# Shaping a minibinder for maleylpyruvate isomerase

Our target was the GST C-terminal domain of Ralstonia maleylpyruvate isomerase: DADGRQRVRALAAIVGCDIHPINNRRILEYLRKTFGADEAAINAWCGTWISAGFDAYEALLAVDPKRGRYSFGDTPTLADCYLVPQVESARRFQVDLTPYPLIRAVDAACGELDAFRRAAPAAQPDSA

Our starting point was this 85-residue minibinder: GLDKELLKEALDELQDELDELKEEIDYPEDEDYQMDVDYYEYQLYIIKELMEIEVEQNPDDEVLQELFEYLMEIVEEFIEEILNQ

Co-folded model of the target and the binder:
Amino acid sequence: DADGRQRVRALAAIVGCDIHPINNRRILEYLRKTFGADEAAINAWCGTWISAGFDAYEALLAVDPKRGRYSFGDTPTLADCYLVPQVESARRFQVDLTPYPLIRAVDAACGELDAFRRAAPAAQPDSA
Amino acid sequence: GLDKELLKEALDELQDELDELKEEIDYPEDEDYQMDVDYYEYQLYIIKELMEIEVEQNPDDEVLQELFEYLMEIVEEFIEEILNQ
């Protein structure tokens, strides 16, 4: 419904507007080349903005009375298409996800789905 | 129906464009580059699968239209990140 679609878009926007653009390739290359950021500094930078966004995402999940297995309800939506790749990036940047049990539960539920399992970078032939 | 064919055609075009971009880019081992590629390919695969599920089960034109609009936005962002460097 219209309220549900708006909530799904709001969740997706946290990732698509507030997290990934600040942590994309162009930003990370600039930090490395201009400021000499090492891997620890890159992880700290990414962790700062991922945590800020995940704080908001987790809070929205926690207050939603219609929350189900996934970000919205019991079927995957656009929000999960943004969340799950961001959770994977968070892991690769070594972000501590302990504060986000609802996000972790949603990510795990998505990981049981064939579509998400097959899409994951670890499932690709050249991910080793 | 027609929505399935339009979806399939759009997904095929997207895949062709991504394949061409990857062949033209000389940095497959750049970690920052590969992180972005992984992020967008993960999103694109999932959203394509959700669109197919929506068409097969109980199509809702507004949901399908929204998914397609986001798919195209993700494609545009990926191209911007890869090409404008």
């Amino acid at each position: 419904d219209a309220d549900g679609r708006q909530r799904v878009r709001a969740l997706a926007a946290i990732v698509g507007c507030d997290i990934h653009p600040i942590n994309n390739r162009r930003i990370l290359e600039y930090l490395r080349k201009t400021f000499g950021a090492d891997e620890a500094a890159i992880n700290a930078w990414c962790g700062t903005w991922i945590s800020a966004g995940f704080d908001a995402y987790e809070a929205l999940l926690a207050v939603d009375p219609k929350r189900g297995r996934y970000s919205f309800g019991d079927t995957p939506t656009l929000a999960d298409c943004y969340l799950v790749p961001q959770v994977e990036s968070a892991r690769r940047f070594q972000v501590d996800l302990t504060p986000y049990p609802l996000i972790r539960a949603v990510d795990a539920a998505c990981g049981e789905l064939d579509a998400f399992r097959r899409a994951a970078p670890a499932a690709q032939p050249d991910s080793a | 129906g027609l929505d399935k064919e339009l979806l399939k055609e759009a997904l095929d075009e997207l895949q062709d464009e991504l394949d061409e971009l990857k062949e033209e880019i000389d940095y497959p081992e750049d970690e920052d580059y590969q992180m972005d590629v992984d992020y967008y390919e993960y999103q694109l695969y999932i959203i394509k699968e959700l669109m197919e599920i929506e068409v097969e089960q109980n199509p809702d034109d507004e949901v399908l239209q929204e998914l397609f609009e986001y798919l195209m936005e993700i494609v545009e962002e990926f191209i911007e990140e890869i090409l404008n460097q």

The binder's second helix lay across a largely nonpolar target patch around Cys81, Tyr82, Pro85 and Phe116, bordered by His20 and by Arg25, Arg32, Arg92 and Arg118. Its third helix reached toward the target's Arg5, Arg9 and Leu78.

Every structure and outcome here came from a model's prediction, not an experiment. Each step changed the best design so far, which we'll call the baseline. The changed residues always belong to the binder, and the partners they touch to the target.

## Step 1: D32Q and D36Q

We began with two aspartates in the second helix. Asp32 formed a salt bridge with target Arg32, and Asp36 hydrogen-bonded to the backbone of Arg25. Judged against the baseline, the variant's predicted hold was far looser.

Gln32 managed a hydrogen bond to Arg32, but both glutamines lost touch with Arg25. Removing two acids beside these arginines probably weakened an anchor.

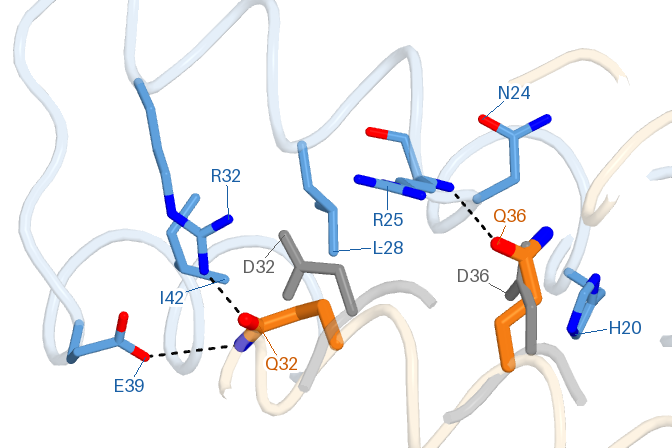
D32Q and D36Q near Asn24, Arg25 and Arg32, with old side chains gray, new ones orange and target residues blue. In every panel, a dashed line is a polar contact in that particular model; the text follows the consensus of the predictions, so the two can differ.

## Step 2: Y27V, Q43L and Y45N

Tyr27, in a loop, had no lasting partner. In the second helix, Gln43 rested on target Tyr82 and Pro85, and Tyr45 on Ala115, Arg118 and Ala119. Carrying these changes, the binder improved in predicted binding, and all three were kept.

Leu43 settled against Cys81 and Tyr82, Asn45 touched only Ala119, and Val27 stayed clear. Leucine plausibly suited that greasy surface better than an amide, though we cannot divide the credit.

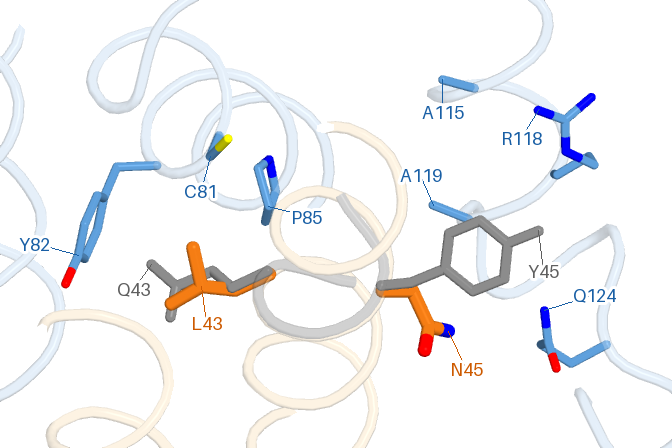
Q43L and Y45N beside target Cys81, Tyr82, Arg118 and Ala119.

## Step 3: L43E and E49Q

Leu43 covered target Cys81 and Tyr82, while Glu49, farther along the helix, paired with Arg118. In this mutant, computed binding was diminished.

Glu43 touched only Pro85, and Gln49 stayed beside Arg118 without the salt bridge. An acid on the nonpolar patch was a likely cost, and the lost charge pair may have added to it.

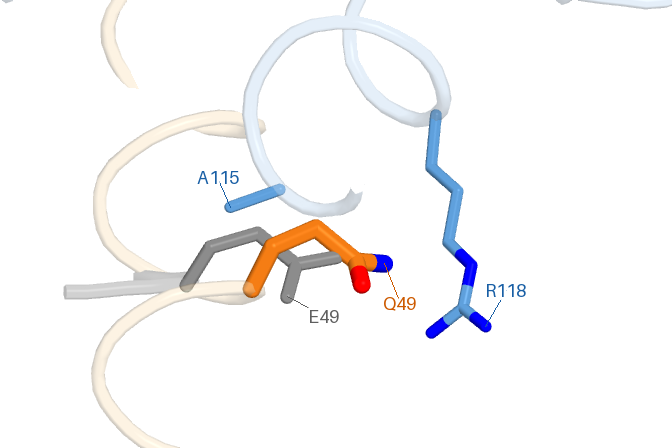
E49Q beside target Ala115 and Arg118.

## Step 4: Y39E and E49V

Tyr39, in the second helix, lay against target Val15, His20 and Pro85, and Glu49 bridged to Arg118. The prediction placed this pair of changes far below the baseline.

The model could not settle on a bound arrangement, so there were no new contacts to read. Trading a well-packed ring for a charge may have been the larger problem.

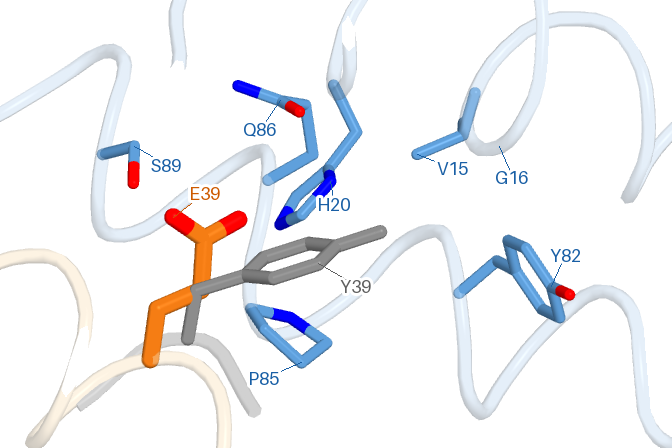
Y39E with target Val15, His20 and Pro85.

## Step 5: Y39H and Y70W

Here Tyr39's ring, on target Val15, His20 and Pro85, was changed along with third-helix Tyr70, which touched Arg9, Leu78 and Tyr82. In terms of binding, the result was predicted to be far inferior to the baseline.

Trp70 kept the same partners. His39 gained a hydrogen bond to Ser89 but left Val15, suggesting that a smaller, more polar ring filled this pocket poorly.

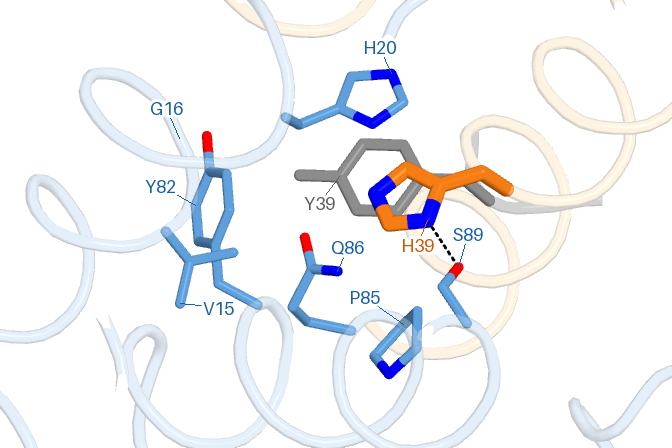
Y39H near target Val15, His20, Pro85 and Ser89.

## Step 6: Y39N and I53E

Tyr39 still occupied its pocket by target His20, while Ile53, late in the second helix, only grazed Ala115. Against the baseline, this variant's modelled grip was much looser.

No dependable pose emerged. Asparagine, like glutamate and histidine, offered less nonpolar bulk at position 39, which made it the likelier cause.

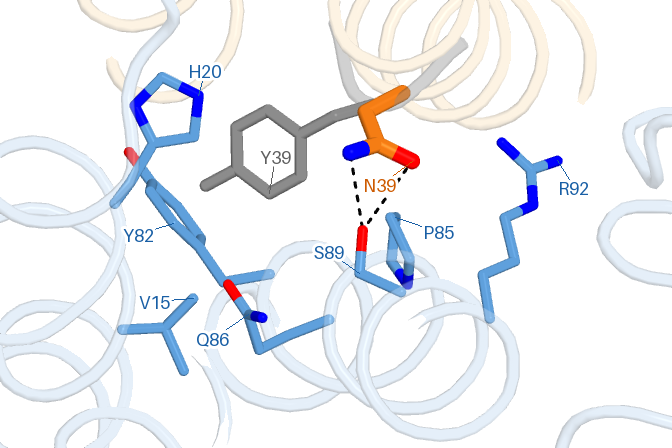
Y39N with target Val15, His20, Tyr82 and Pro85.

## Step 7: I53E and E81Y

Ile53's faint contact with target Ala115 was changed again, this time with third-helix Glu81, which hydrogen-bonded to Asn24. Carrying both changes, the binder gained in predicted binding and became the new baseline.

Glu53 formed a salt bridge with Arg118 and a hydrogen bond to Ala115's backbone, whereas Tyr81 merely brushed Asn24 and Arg25. The new charge pair was the more apparent explanation, though it was not isolated. This also pointed back to Asn39 as the trouble in step 6.

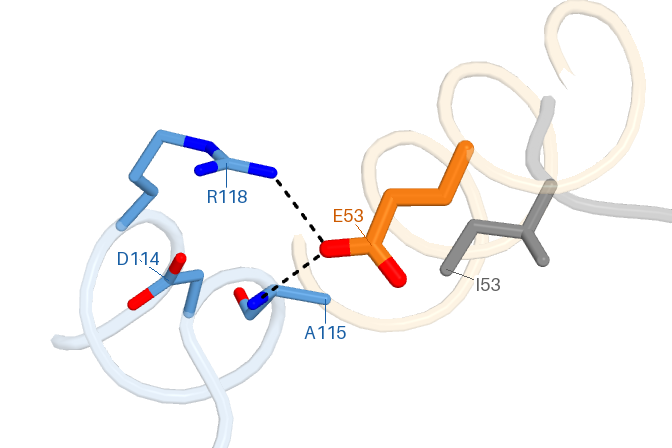
I53E beside target Asp114, Ala115 and Arg118.

## Step 8: D32Y and Y39F

Asp32 paired with target Arg32 but also sat near the like-charged Glu29. Tyr39 touched Val15, His20 and Pro85. The mutant's predicted binding was about the same, so the baseline stood.

Tyr32 spread over Arg25, Leu28, Glu29, Arg32 and Ile42, perhaps making up for the salt bridge. Phe39 kept tyrosine's partners and added Gln86, so the hydroxyl appeared dispensable.

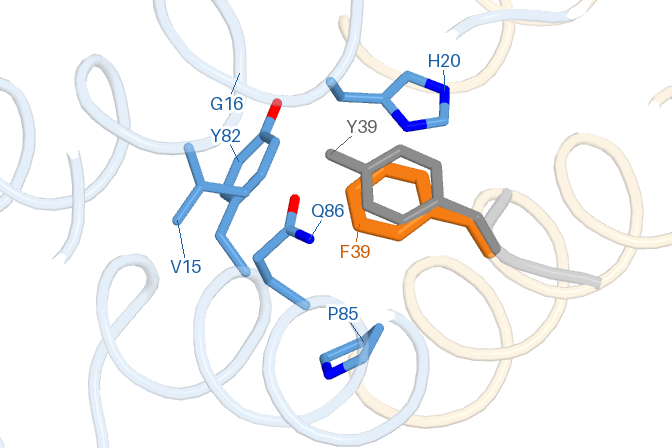
Y39F among target Val15, His20, Pro85 and Gln86.

## Step 9: Y42W and Y70E

Second-helix Tyr42 nestled among target Val84, Pro85, Glu88 and the stretch from Ala119 to Pro121. Tyr70 now touched Arg9 and Leu78. The computation put this variant roughly level with the baseline, and it was set aside.

Trp42 preserved its predecessor's contacts, while Glu70 bridged to Arg9 and hydrogen-bonded to Tyr82. Position 70 apparently could exchange a ring for polar bonds.

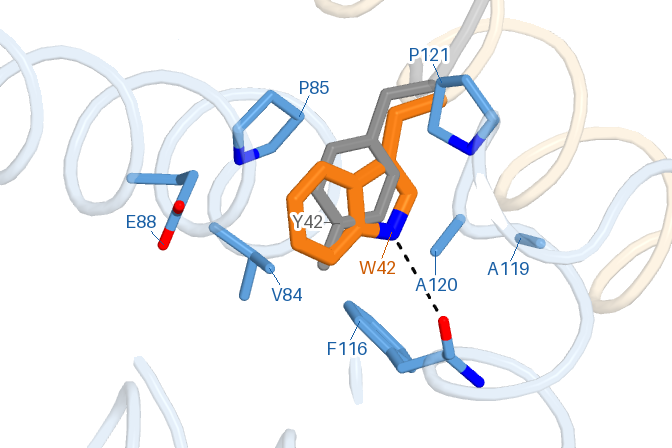
Y42W among target Val84, Pro85, Glu88 and Pro121.

## Step 10: L43K and Y70W

Leu43 sat on target Cys81 and Tyr82, and Tyr70 on Arg9 and Leu78. For binding, these changes were expected to leave the design on par with the baseline, which stayed.

Lys43 retained both partners and added Pro85, its long hydrocarbon stem perhaps standing in for leucine as glutamate's shorter one had not. Trp70 touched Thr77 and Leu78, and its tolerance here cast suspicion on His39 in step 5.

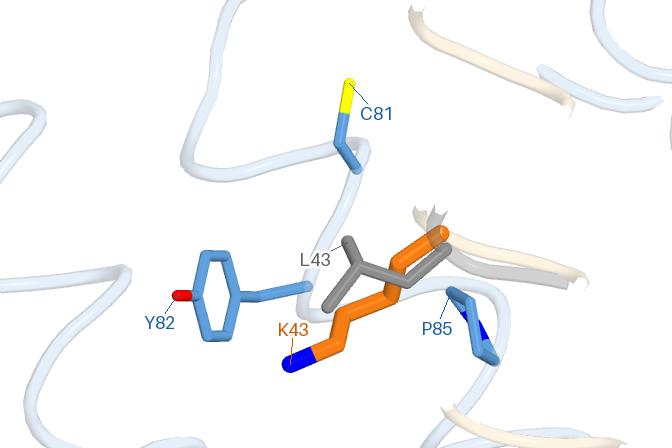
L43K against target Cys81, Tyr82 and Pro85.

## Step 11: D32Y, D38E and Y39W

Along the second helix, Asp32 and Asp38 bridged to target Arg32 and Arg92, and Tyr39 filled the pocket by His20. The variant's predicted hold was neither firmer nor looser, and nothing was carried forward.

Trp39 reached Tyr82 but left Val15, and Tyr32 lay on Arg25, Leu28 and Glu29. Glu38 kept its bridge but approached the negative Glu88. Gains and losses may have cancelled.

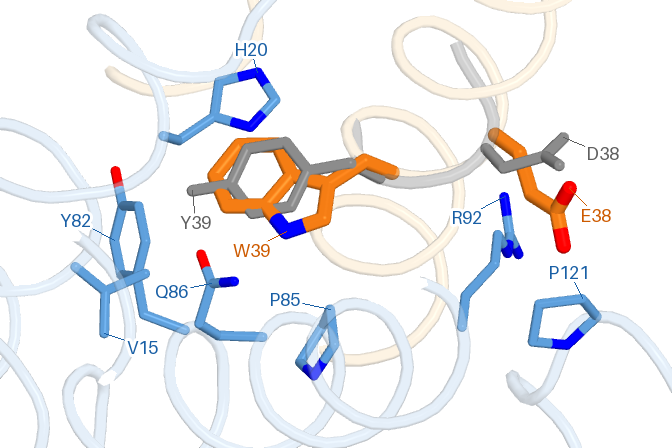
Y39W and D38E near target His20, Tyr82, Pro85 and Arg92.

## Step 12: Y39W, E49Q and Y70E

Tyr39 touched target Val15, His20 and Pro85, Glu49 bridged to Arg118, and Tyr70 met Arg9 and Leu78. With these changes, modelled binding was essentially unchanged, and so was our baseline.

Trp39 again reached Tyr82, and Glu70 hydrogen-bonded to that residue. Gln49 hydrogen-bonded to Arg118. With the binder's Glu53 now nearby, a charge at 49 may have been expendable.

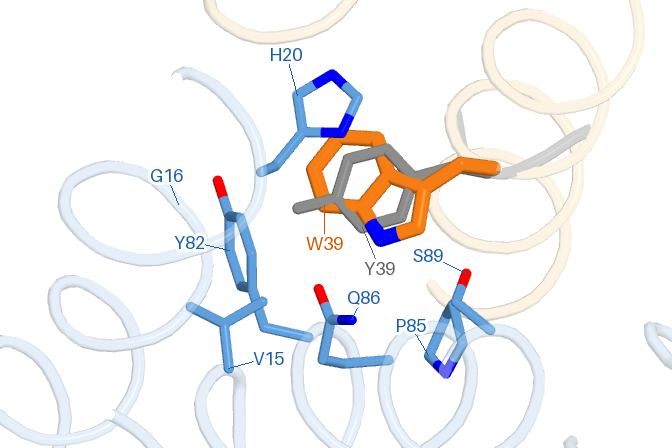
Y39W among target Val15, His20, Tyr82 and Pro85.

## Step 13: D32Y, L50I and E66A

Asp32 paired with target Arg32, second-helix Leu50 leaned on Ala115 and Phe116, and third-helix Glu66 bridged to Arg5. This mutant's computed binding fell.

Tyr32 packed broadly, but Ile50 scarcely reached the target and Ala66 had no stable partner. Because Tyr32 had twice been tolerated, the other two changes were likelier causes.

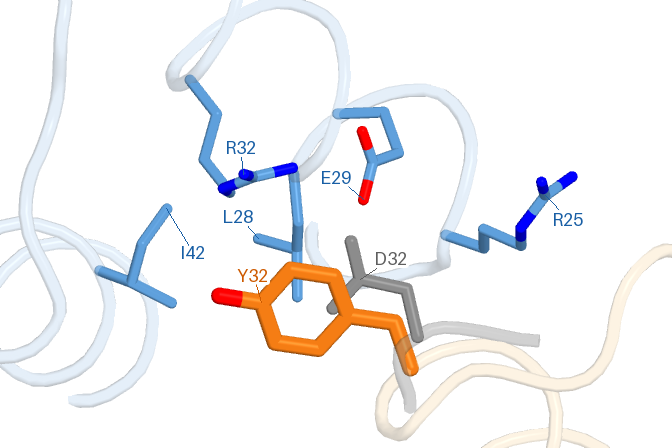
D32Y near target Arg25, Leu28, Glu29 and Arg32.

## Step 14: L50I and Q85N

Leu50, on target Ala115 and Phe116, was now changed with the terminal Gln85, which hydrogen-bonded to Arg25. The prediction ranked the pair below the baseline.

Asn85 made hydrogen bonds with Arg25 and Arg26, yet Ile50 again only skimmed the surface. Isoleucine branches close to the backbone and probably lacked leucine's reach, though it was never tested alone.

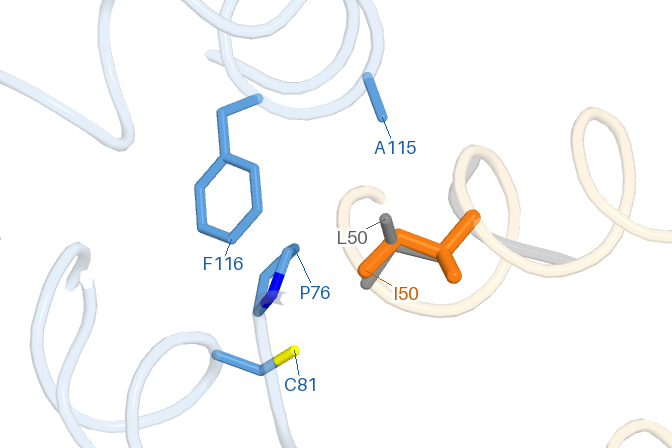
L50I near target Cys81, Ala115 and Phe116.

## Step 15: D32W, I46Y and E73W

Asp32 and third-helix Glu73 bridged to target Arg32 and Arg9. Ile46 sat at the center, touching Cys81, Val84, Pro85, Phe116 and Ala119. In predicted binding, the variant was far inferior to the baseline.

Trp32 packed widely, but Trp73 only brushed Tyr82, and Tyr46 lost Val84, Pro85 and Ala119. A bulky ring may have fitted that central hollow badly, with two lost salt bridges adding to the cost.

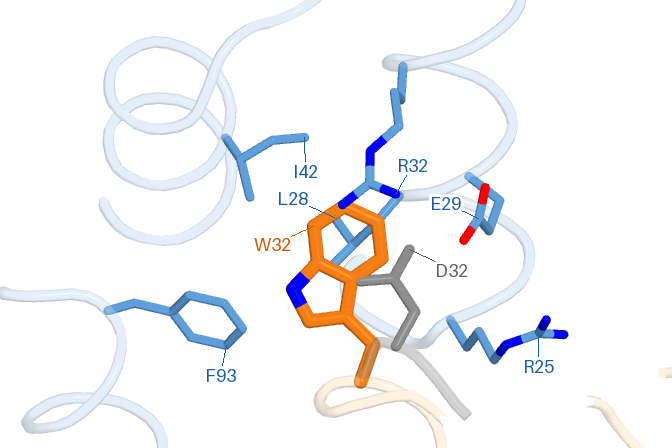
D32W near target Arg25, Leu28, Arg32 and Phe93.

## Step 16: M35Y, E66A and E73I

Second-helix Met35 rested on target Arg92 and Phe93, while Glu66 and Glu73 paired with Arg5 and Arg9. Judged against the baseline, the modelled hold was looser.

Tyr35 kept its partners and hydrogen-bonded to Ser89, but Ala66 and Ile73 offered little contact. The binder's Asp38 also lost its bridge to Arg92. Forfeiting these charge pairs probably outweighed the new bond.

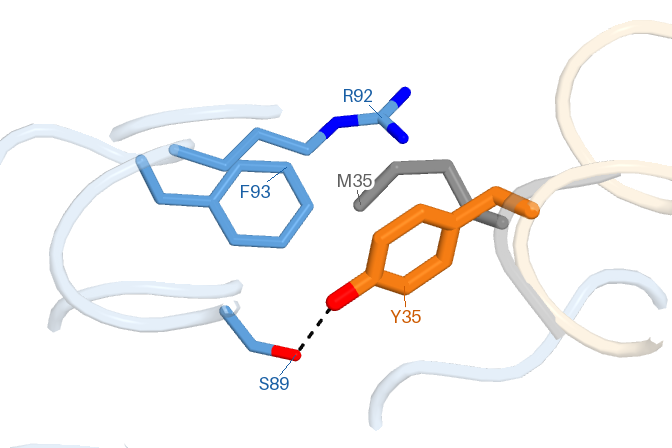
M35Y beside target Ser89, Arg92 and Phe93.

## Step 17: Y33E and I74M

Tyr33, early in the second helix, lay on target Arg25, and third-helix Ile74 on Tyr82. Carrying these changes, the binder was severely impaired in predicted binding.

Glu33 and Met74 kept the same partners, so the contacts did not explain the drop.

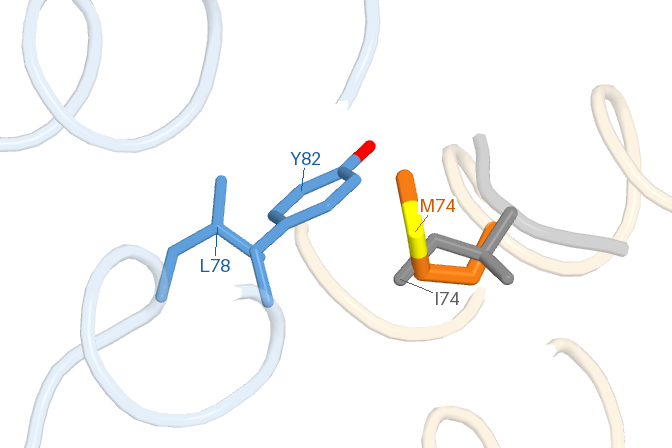
I74M near target Leu78 and Tyr82.

## Step 18: Y39W and Y42W

These tyrosines flanked target Pro85, with Tyr39 toward Val15 and His20, and Tyr42 toward Val84 and Pro121. In the double mutant, predicted binding was enhanced, and both changes were kept.

Trp39 added Tyr82 while retaining Val15, and Trp42 kept every partner but Ala119. The binder's amino terminus also met target Thr75, Pro76 and Thr77. Each tryptophan had appeared in ties with other changes, so together they may have enclosed Pro85 more fully.

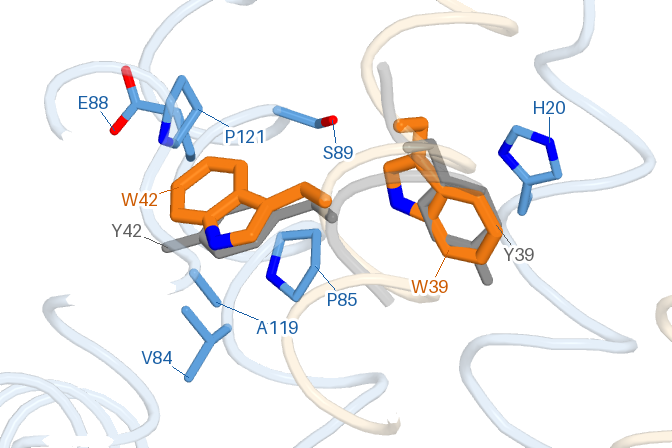
Y39W and Y42W around target His20, Val84, Pro85 and Pro121.

## What this target wants

Step 18 gave the best design overall, predicted with a confident interface to bind far better than the start. It carried Y27V, Y39W, Y42W, Q43L, Y45N, I53E and E81Y.

Its sequence was: GLDKELLKEALDELQDELDELKEEIDVPEDEDYQMDVDWYEWLLNIIKELMEEEVEQNPDDEVLQELFEYLMEIVEEFIEYILNQ

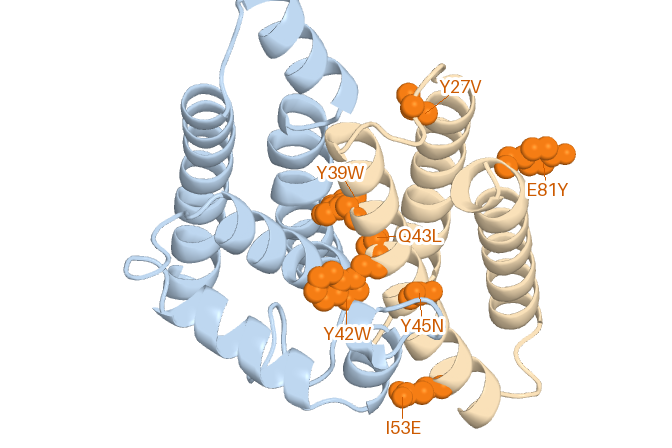
The final complex, with the target pale blue, the binder pale orange and side chains that differ from the start as orange spheres.

The predictions favored a nonpolar face on the binder's second helix. That meant large aromatics at 39 and 42 around target Pro85, leucine at 43 on Cys81 and Tyr82, isoleucine at 46 in the central hollow, and leucine at 50 reaching Phe116. At the rim they favored polar partners for the target's arginines: Asp36 at Arg25's backbone, Glu53 with Glu49 at Arg118, and acids facing Arg5 and Arg9. Binder position 70 was forgiving, and 32 accepted aspartate or tyrosine.

Because changes always came in groups, the warnings remain inferences. The predictions argued against smaller polar residues at 39, an acid at 43, a bulky ring at 46, isoleucine at 50, replacing Tyr33 and Ile74 together, and stripping several acids from the rim at once.